# Mutational analysis of a nanobody designed against ribosomal protein uL10

The target is bacterial large ribosomal subunit protein uL10.

Target sequence: MKKAKKYEVVEQIKELVSNSTAIYLVDYKGVNVEDINKLRSTFKKEGVTYKVFKNTLFKKALEDLGGYEQLYDQFVGMTGVAFAGENFVAPAKIIKKYFDETGKFQFKGCYLESNFYPADQLNTLASMPSKEELIAGIIGSINSPASGIVGAINAVMRDIVSLVDEISKKKAA

Starting nanobody, numbered sequentially along the chain: DVQLQESGGGLVQAGGSLRLSCAASGSISSFLSMGWWRQAPGKEREFVARITSKGFIFLADSVKGRFTISIDSAENTLALQMNRLKPEDTAVYYCFAESSGSYWGQGTQVTVSS

Computed backbone of the complex, before any changes:
């Protein structure tokens, strides 16, 4: 690949990453073409883009942006990336379901905004409520004095991400 | 072709606060992200904070809970509010913007005394 074309790919990656709420790395070794096409379709229904880039170019893009240092050593082997839209936990649920069924598509790590989640945290990520589940839970618990949570949905989701991270750290302690 | 100009650096005692500003020559809304890196004497440049075009904020672990990054689109400036400063925060702080290339300011010195 010529230097100019590598630069274009690096810029494409920077744009995808910058527009995403989360990026999820997976090992796609052993996933056949039929299953990867089904996975792409499942991701797309949730506003998730799944793509494969050369590891060195993806790593270069993350190095240029900054803040992703804990993923750098994961850019080895057959690595694919899921770029989350508004539903930042959808990729975790899809990855976990397929992995539980097949033993393939192994989660390698994720950045959810500025928060790093290593490979052993997939269950934690997949257990996070979706936006729809949060809204349904709020409606079902209307007798709760949670007026502060009824505000902007994005702010509520950010608060829950922080809380789940803190609970994980307390449990590890 | 983007020009970045930092201000607000200086000397401060440990536990104190400083606010850095970065003025951009181009429209700040056109960048993929903007942020701050720092370089202490004898160390490699390290990531501090950035904010993306979608408003997502990234903070290095060493500054989480102490530093806040923001954009003022009307004034076309990037700000870094640094609270509870430590001697370890002593460095030259560089404004950074990612667009159709990487752009850097000239840097501003922040010195935190014990």
């Amino acid at each position: 690949m010529k230097k100019a074309k590598k630069y274009e790919v690096v810029e494409q990656i920077k744009e995808l990453v910058s527009n995403s709420t989360a990026i999820y790395l997976v090992d796609y070794k052993g996933v056949n073409v039929e299953d990867i096409n089904k996975l792409r379709s499942t991701f797309k229904k949730e506003g998730v883009t799944y793509k494969v880039f050369k590891n060195t170019l993806f790593k270069k893009a993350l190095e240029d942006l900054g803040g992703y240092e804990q993923l750098y050593d994961q850019f080895v082997g057959m690595t694919g990336v899921a770029f989350a839209g508004e539903n930042f936990v959808a990729p975790a649920k899809i990855i976990k379901k397929y992995f539980d069924e097949t033993g393939k598509f192994q989660f390698k790590g994720c950045y959810l905004e500025s928060n790093f989640y290593p490979a052993d945290q997939l269950n934690t990520l997949a257990s996070m409520p979706s936006k729809e589940e949060l809204i349904a839970g709020i409606i079902g618990s209307i007798n709760s004095p949670a007026s502060g949570i009824v505000g902007a949905i994005n702010a509520v989701m950010r608060d829950i991400v922080s809380l789940v991270d803190e609970i994980s750290k307390k449990k590890a302690a | 072709d983007v020009q970045l100009q930092e201000s607000g650096g200086g000397l401060v005692q440990a536990g104190g606060s400083l606010r850095l500003s970065c003025a951009a020559s181009g429209s700040i809304s056109s960048f993929l992200s903007m942020g701050w890196w720092r370089q202490a004497p004898g160390k490699e440049r390290e990531f501090v904070a950035r904010i993306t075009s979608k408003g997502f904020i990234f903070l290095a672990d060493s500054v989480k809970g102490r530093f806040t990054i923001s954009i003022d689109s009307a004034e076309n400036t990037l700000a870094l509010q640094m609270n509870r400063l430590k001697p370890e925060d002593t460095a030259v702080y560089y404004c950074f913007a990612e667009s159709s290339g990487s752009y850097w300011g000239q840097g501003t010195q922040v010195t935190v005394s014990s």

All structures and mutational effects described here are computed predictions, not experimental measurements.

## Arg50→Ile and Phe58→Tyr

Combining Arg50→Ile and Phe58→Tyr in CDR2 is predicted to be severely damaging relative to the starting design. Arg50 normally hydrogen-bonds to target Tyr68 and to the backbone of Leu65 and Gly66, where a helix gives way to a loop. Phe58 rests against target Tyr68, Glu113 and Ser114. Isoleucine cannot supply the arginine's bonds, a plausible cause, but the variant cannot be placed reliably and the added hydroxyl at 58 may also matter.

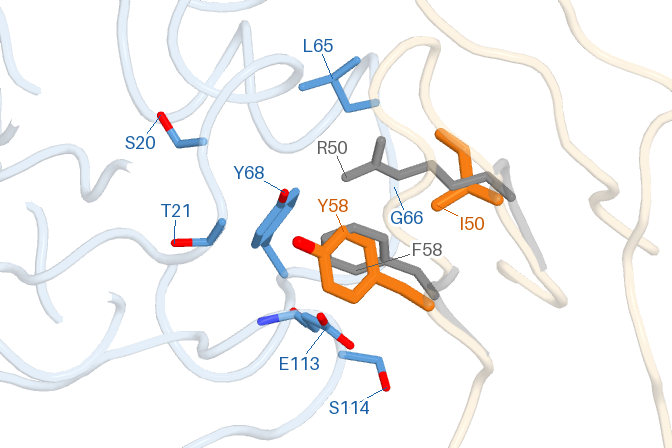
Arg50→Ile and Phe58→Tyr overlaid on the earlier pose near target Leu65, Gly66, Tyr68 and Glu113, with old side chains gray, new ones orange and target residues blue. Only one of the repeated predictions is pictured each time, with dashes for its possible hydrogen bonds; the description keeps to bonds found in a majority of the models.

## Arg50→Asn and Lys54→Asn

The CDR2 pair Arg50→Asn and Lys54→Asn ranks far lower than the starting design. No dependable binding mode emerges. Asparagine can donate hydrogen bonds, but is probably too short to reach the partners of Arg50. The second mutation replaces a lysine that lies against target Asn19, and its share of the loss is unknown.

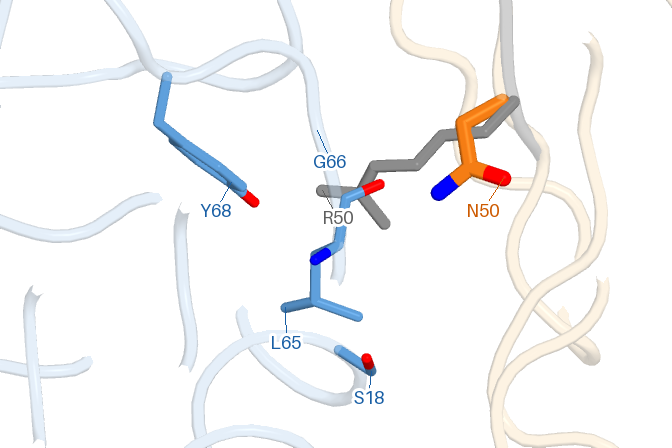
Arg50→Asn superimposed on the earlier pose, beside target Leu65, Gly66 and Tyr68.

## Lys54→Gly and Phe56→Trp

Lys54→Gly with Phe56→Trp, both in CDR2, is expected to reduce affinity greatly. Gly54 gives up the contact with target Asn19. Phe56 lies across target Ser20, Thr21 and Glu113, whereas tryptophan retains only Glu113. Binder Phe58 gains target Gly67, while binder Leu32 loses target Lys14. The indole may be too bulky for this site, although the two mutations are not separated here.

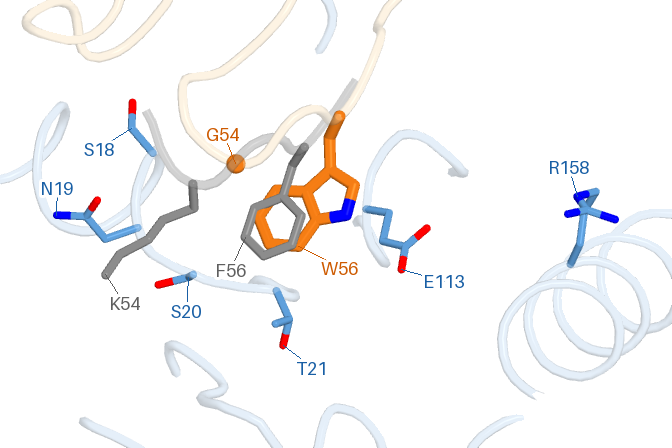
Phe56→Trp and Lys54→Gly, with target Asn19, Ser20, Thr21 and Glu113.

## Lys54→His and Glu98→Arg

A variant carrying Lys54→His in CDR2 and Glu98→Arg in CDR3 is far inferior by the score. Its position on the target is uncertain. Glu98 originally touches target Leu65 and forms a salt bridge with Lys14, while sitting near the like-charged Glu11. Arginine would put a long, positive side chain beside that lysine, which may be unfavorable. The histidine, replacing the lysine next to target Asn19, could also contribute.

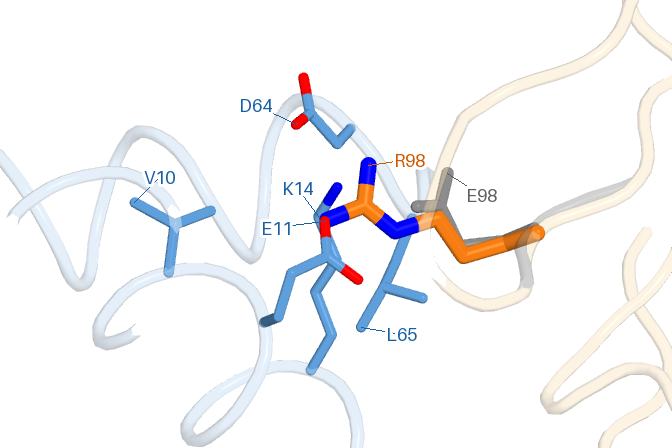
Glu98→Arg laid onto the earlier pose, among target Glu11, Lys14, Asp64 and Leu65.

## Arg50→Leu and Thr52→Ser

Arg50→Leu together with Thr52→Ser in CDR2 is predicted to weaken binding drastically. Again the complex cannot be modelled with confidence. Thr52 only grazes target Ser18, and serine is a conservative replacement. Suspicion therefore falls on leucine, which offers no side-chain hydrogen bonds to the target backbone or Tyr68. The starting design remains the running best.

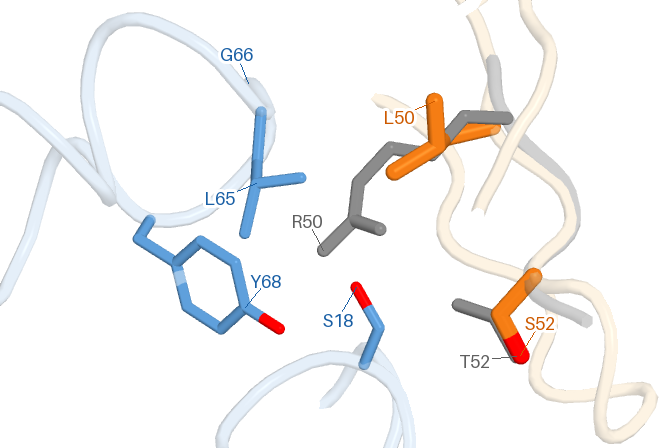
Arg50→Leu and Thr52→Ser overlaid on the earlier pose, with target Ser18, Leu65, Gly66 and Tyr68.

## Phe56→Leu and Ser100→Tyr

Phe56→Leu in CDR2 with Ser100→Tyr in CDR3 is predicted to be advantageous, and the variant becomes the running best. Leu56 keeps target Glu113 but loses Ser20 and Thr21. Tyr100 merely brushes target Tyr7 and Glu11, without the backbone hydrogen bond that Ser100 makes to Tyr7. Binder Phe58 exchanges target Glu113 for Gly67.

These contacts do not explain the gain. Since Trp56 loses the same partners as Leu56, that loss alone is unlikely to account for the tryptophan variant's result.

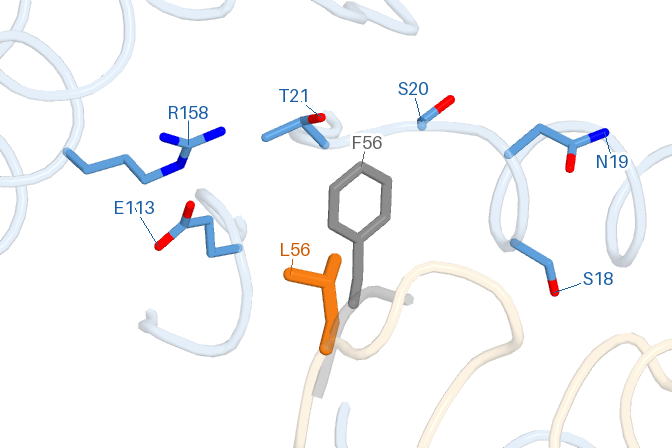
Phe56→Leu beside target Ser20, Thr21 and Glu113.

## Arg50→Met and Gly101→His

Arg50→Met in CDR2 plus Gly101→His in CDR3 ranks far below the running best. No trustworthy pose is obtained. Methionine approaches arginine in length and flexibility but lacks its hydrogen-bond donors, suggesting that reach alone is insufficient beside target Leu65, Gly66 and Tyr68. Histidine also adds bulk where Gly101 skims target Tyr7 and Glu11, so the cause remains ambiguous.

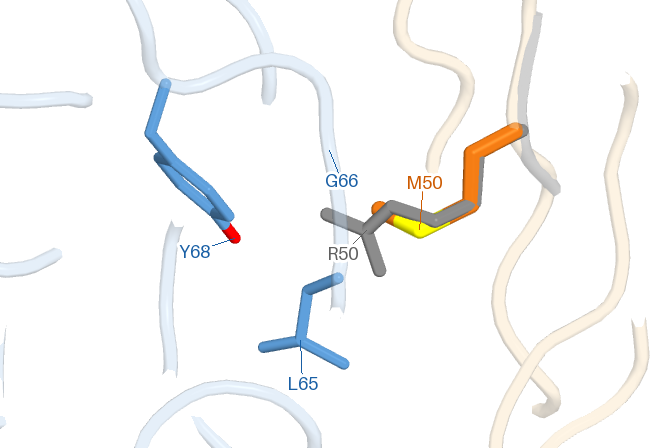
Arg50→Met superimposed on the earlier pose, facing target Leu65, Gly66 and Tyr68.

## Glu98→Val

The single CDR3 mutation Glu98→Val is expected to enhance affinity and is carried forward. Valine gives up the salt bridge to target Lys14 and only lightly touches Lys14, Glu15 and Leu65, but it also removes the negative charge near Glu11. Binder Ser102 now hydrogen-bonds to both Glu11 and Lys14. Further away, binder Leu56 gains target Thr21, and Leu32 loses target Ser18. Relief of repulsion and the new bonds apparently outweigh the salt bridge on this helix of mixed charge.

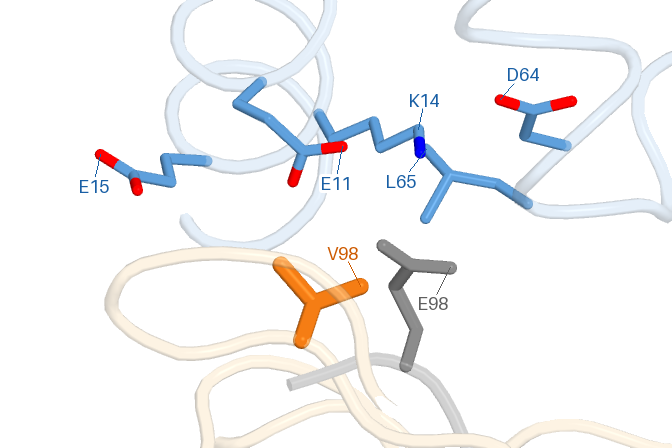
Glu98→Val, with target Glu11, Lys14, Glu15 and Leu65.

## Leu32→Tyr and Gly101→Tyr

With Leu32→Tyr in CDR1 and Gly101→Tyr in CDR3, the design is inferior by the score to the running best. Tyr32 preserves the leucine's contact with target Glu15 and adds a hydrogen bond to it. Tyr101 settles against target Tyr7, where glycine only skirts Glu11 and Glu15. The added contacts leave the decline unexplained, though burying polar groups or losing glycine's flexibility could carry a cost.

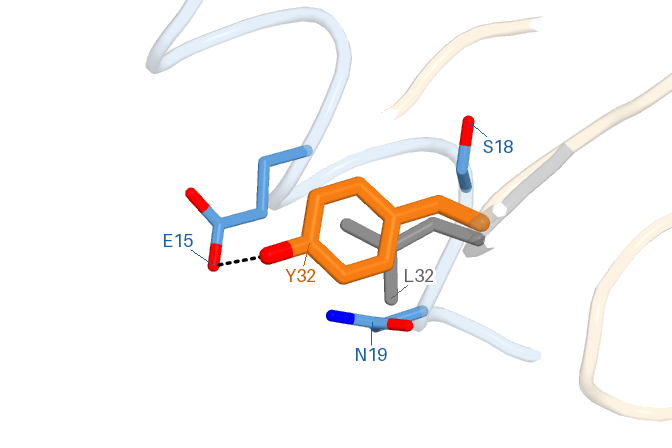
Leu32→Tyr near target Glu15, Ser18 and Asn19.

## Phe58→His and Ser99→Asn

Phe58→His in CDR2 combined with Ser99→Asn in CDR3 is predicted to be highly damaging. Histidine still meets target Tyr68 and Ser114 but no longer reaches Gly67. Position 99 makes only marginal contact with target Glu15 before and after. The smaller, more polar ring is thus the likelier cause, perhaps because it covers these target loops less well than phenylalanine.

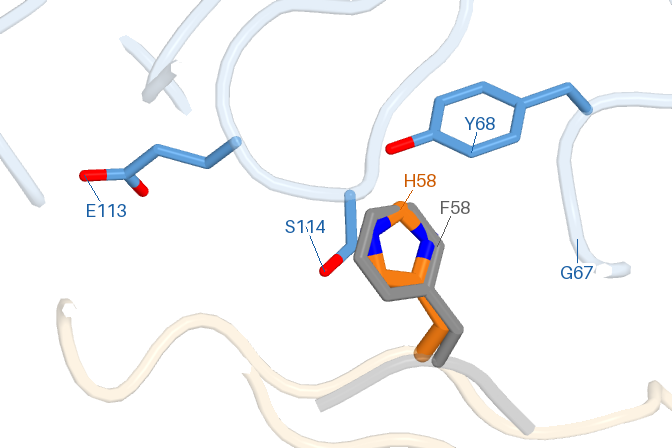
Phe58→His, with target Gly67, Tyr68, Glu113 and Ser114.

## Leu32→Lys

Leu32→Lys in CDR1 is predicted to be tolerated, ranking about level with the running best, and is not retained. Close contact with target Glu15 gives way to glancing contacts with Glu15, Ser18 and Asn19, and no salt bridge forms. Binder Ser53 gains a hydrogen bond to target Asn19, and the backbone of binder Tyr100 gains one to Glu15. These may offset the looser packing.

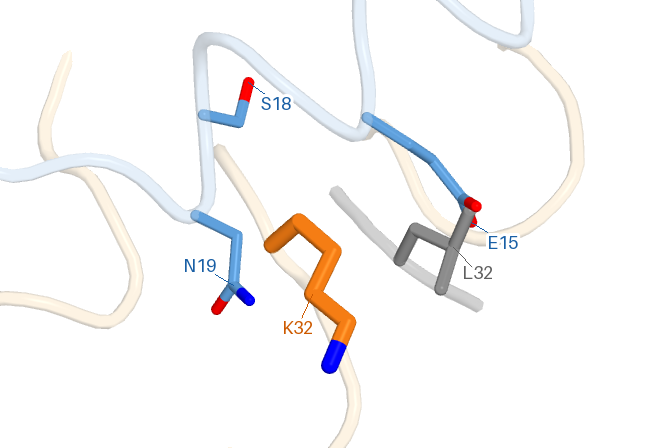
Leu32→Lys alongside target Glu15, Ser18 and Asn19.

## Phe96→Asn and Ser102→His

The CDR3 mutations Phe96→Asn and Ser102→His are together expected to reduce affinity. Asn96 loses the phenylalanine's light contact with target Asp64 and Leu65. His102 keeps the hydrogen bond to target Lys14 and leans on Asp64, but forfeits the bond to Glu11. Binder Leu32 gains target Ser18 as Leu56 loses Thr21. Either the missing ring or the broken link to Glu11 could be responsible.

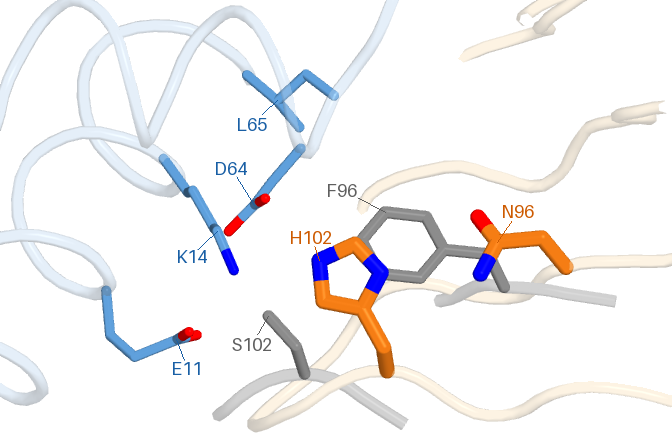
Ser102→His and Phe96→Asn, with target Glu11, Lys14, Asp64 and Leu65.

## Phe96→Leu and Val98→Pro

Phe96→Leu with Val98→Pro, also in CDR3, ranks much lower than the running best. Leu96 retains only a faint contact with target Asp64, while Pro98 presses against Leu65 and hydrogen-bonds to Lys14 through its backbone. Binder Leu32 gains target Ser18 and Asn19, and framework Trp37 gains Leu65. However, binder Ser102 loses its bonds to Glu11 and Lys14, and Leu56 loses Thr21. Proline may distort the loop that positions Ser102, though the leucine cannot be excluded.

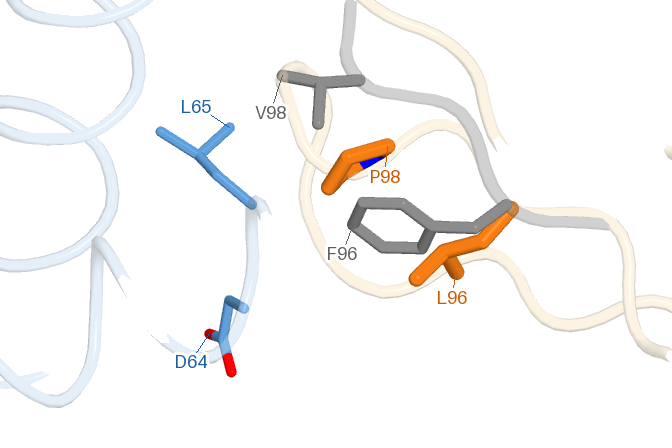
Val98→Pro and Phe96→Leu near target Asp64 and Leu65, with the old binder laid onto the new pose.

## Leu56→Ile and Phe96→Tyr

Leu56→Ile in CDR2 and Phe96→Tyr in CDR3 are jointly predicted to strengthen binding, and both enter the running best. Isoleucine contacts the same target residues as leucine, Thr21 and Glu113. Tyr96 sits firmly against target Leu65, which phenylalanine only grazes along with Asp64. Closer aromatic packing at this helix end is a reasonable explanation, but the β-branched isoleucine may also fit better.

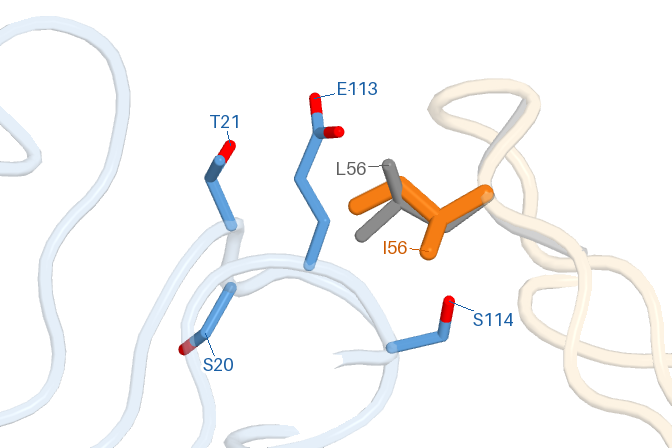
Leu56→Ile, with target Ser20, Thr21, Glu113 and Ser114.

## Ser30→Gly and Lys54→Gly

Ser30→Gly in CDR1 with Lys54→Gly in CDR2 leaves the score essentially unchanged, and neither is adopted. Position 30 has no persistent target contact in either form, and glycine at 54 removes only a slight contact with target Asn19. The lysine appears dispensable here, which points toward Trp56 as the problem in the earlier Gly54 variant, although the backgrounds differ.

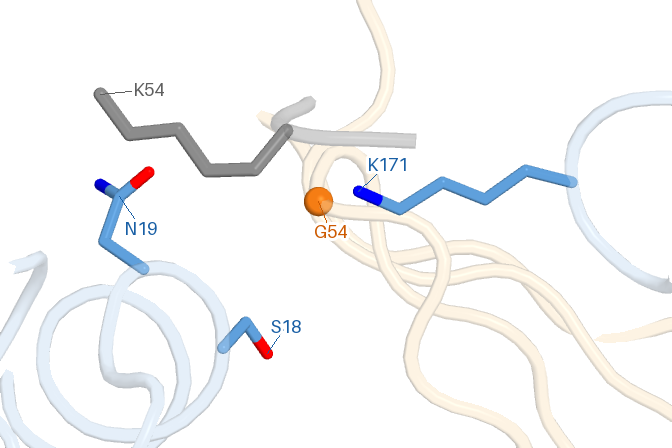
Lys54→Gly near target Ser18 and Asn19.

## Ser53→Asp and Ile56→Leu

Ser53→Asp and the reversal Ile56→Leu, both in CDR2, give a variant that ranks lower than the running best. Asp53 loses the serine's weak contacts with target Ser18 and Asn19, while Leu56 keeps Thr21 and Glu113. Binder Lys54 gains hydrogen bonds to the backbone and side chain of Asn19, and Leu32 gains Ser18, without rescuing the variant. An unpaired charge or a poorer fit of leucine may be at fault; the contacts do not decide between them.

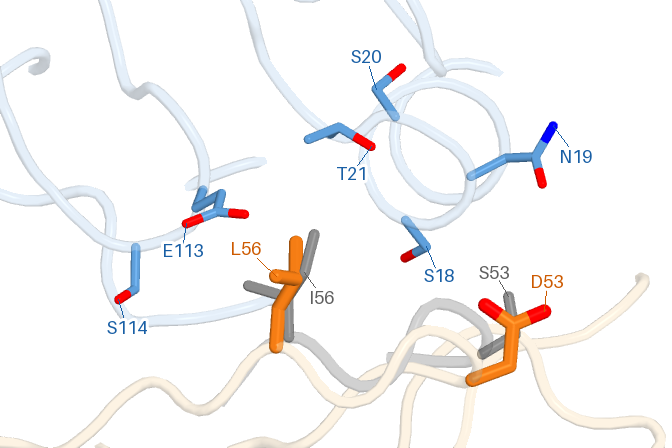
Ile56→Leu and Ser53→Asp, with target Ser18, Asn19, Thr21 and Glu113.

## Phe58→Gly and Ser102→His

Phe58→Gly in CDR2 with Ser102→His in CDR3 is predicted to weaken binding severely. The variant adopts no reliable pose. Glycine removes the ring spanning target Gly67, Tyr68, Glu113 and Ser114, and histidine replaces the serine linking target Glu11 and Lys14. Because the earlier His102 variant keeps a defined pose and declines less, the missing ring probably accounts for much of the loss.

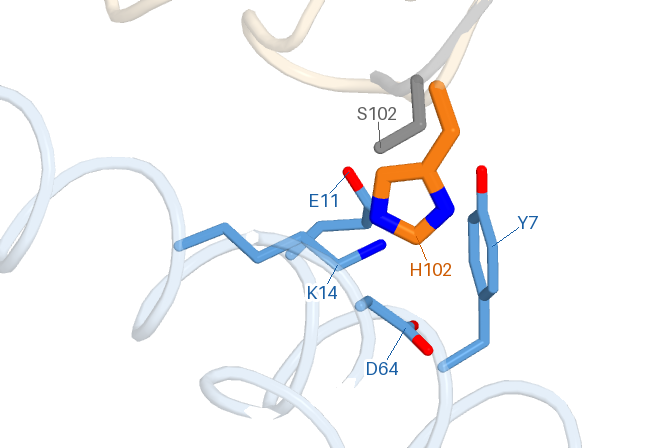
Ser102→His overlaid on the earlier pose, among target Tyr7, Glu11, Lys14 and Asp64.

## The final design and the target's preferences

The best design overall carries Phe56→Ile, Phe96→Tyr, Glu98→Val and Ser100→Tyr. It ranks far higher than the start, and its interface is predicted with confidence.

Final sequence: DVQLQESGGGLVQAGGSLRLSCAASGSISSFLSMGWWRQAPGKEREFVARITSKGIIFLADSVKGRFTISIDSAENTLALQMNRLKPEDTAVYYCYAVSYGSYWGQGTQVTVSS

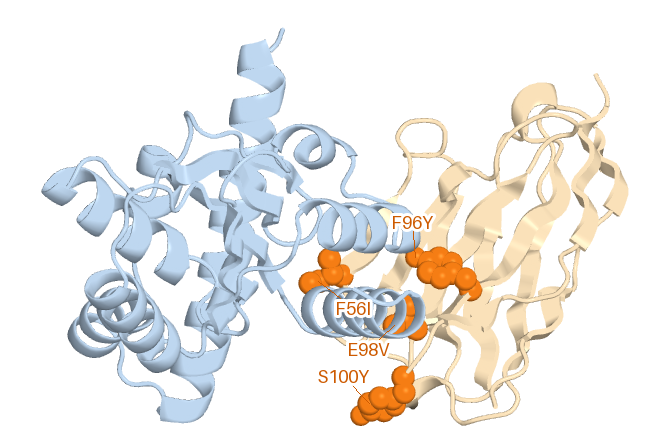
The final complex, with the target pale blue, the binder pale orange and side chains that differ from the start as orange spheres.

The predictions favor a binder that grips the target's Leu65–Tyr68 segment. Binder Arg50 supplies long-reaching hydrogen-bond donors, Phe58 covers the adjacent loops, and framework Trp37 and Phe47, never varied, lie against target Gly66. Every variant replacing Arg50 or Phe58 ranks far lower, although each carries a second mutation.

Around this core, the predictions favor an aliphatic residue at binder position 56, against target Thr21 and Glu113, and an aromatic one at 96, against Leu65. On the helix bearing target Glu11 and Lys14, they favor neutral side chains: valine at 98, the only gain traced to a single mutation, and serine at 102 to bond with both charges. Binder positions 30 and 54 appear permissive, and 32 accepts lysine.

Mutations to avoid, on the evidence of paired changes, include tryptophan at 56, arginine or proline at 98, histidine at 102 and bulky residues at 101. Added contacts are no guarantee of higher predicted affinity, especially when they come at the expense of the bonds made by Ser102.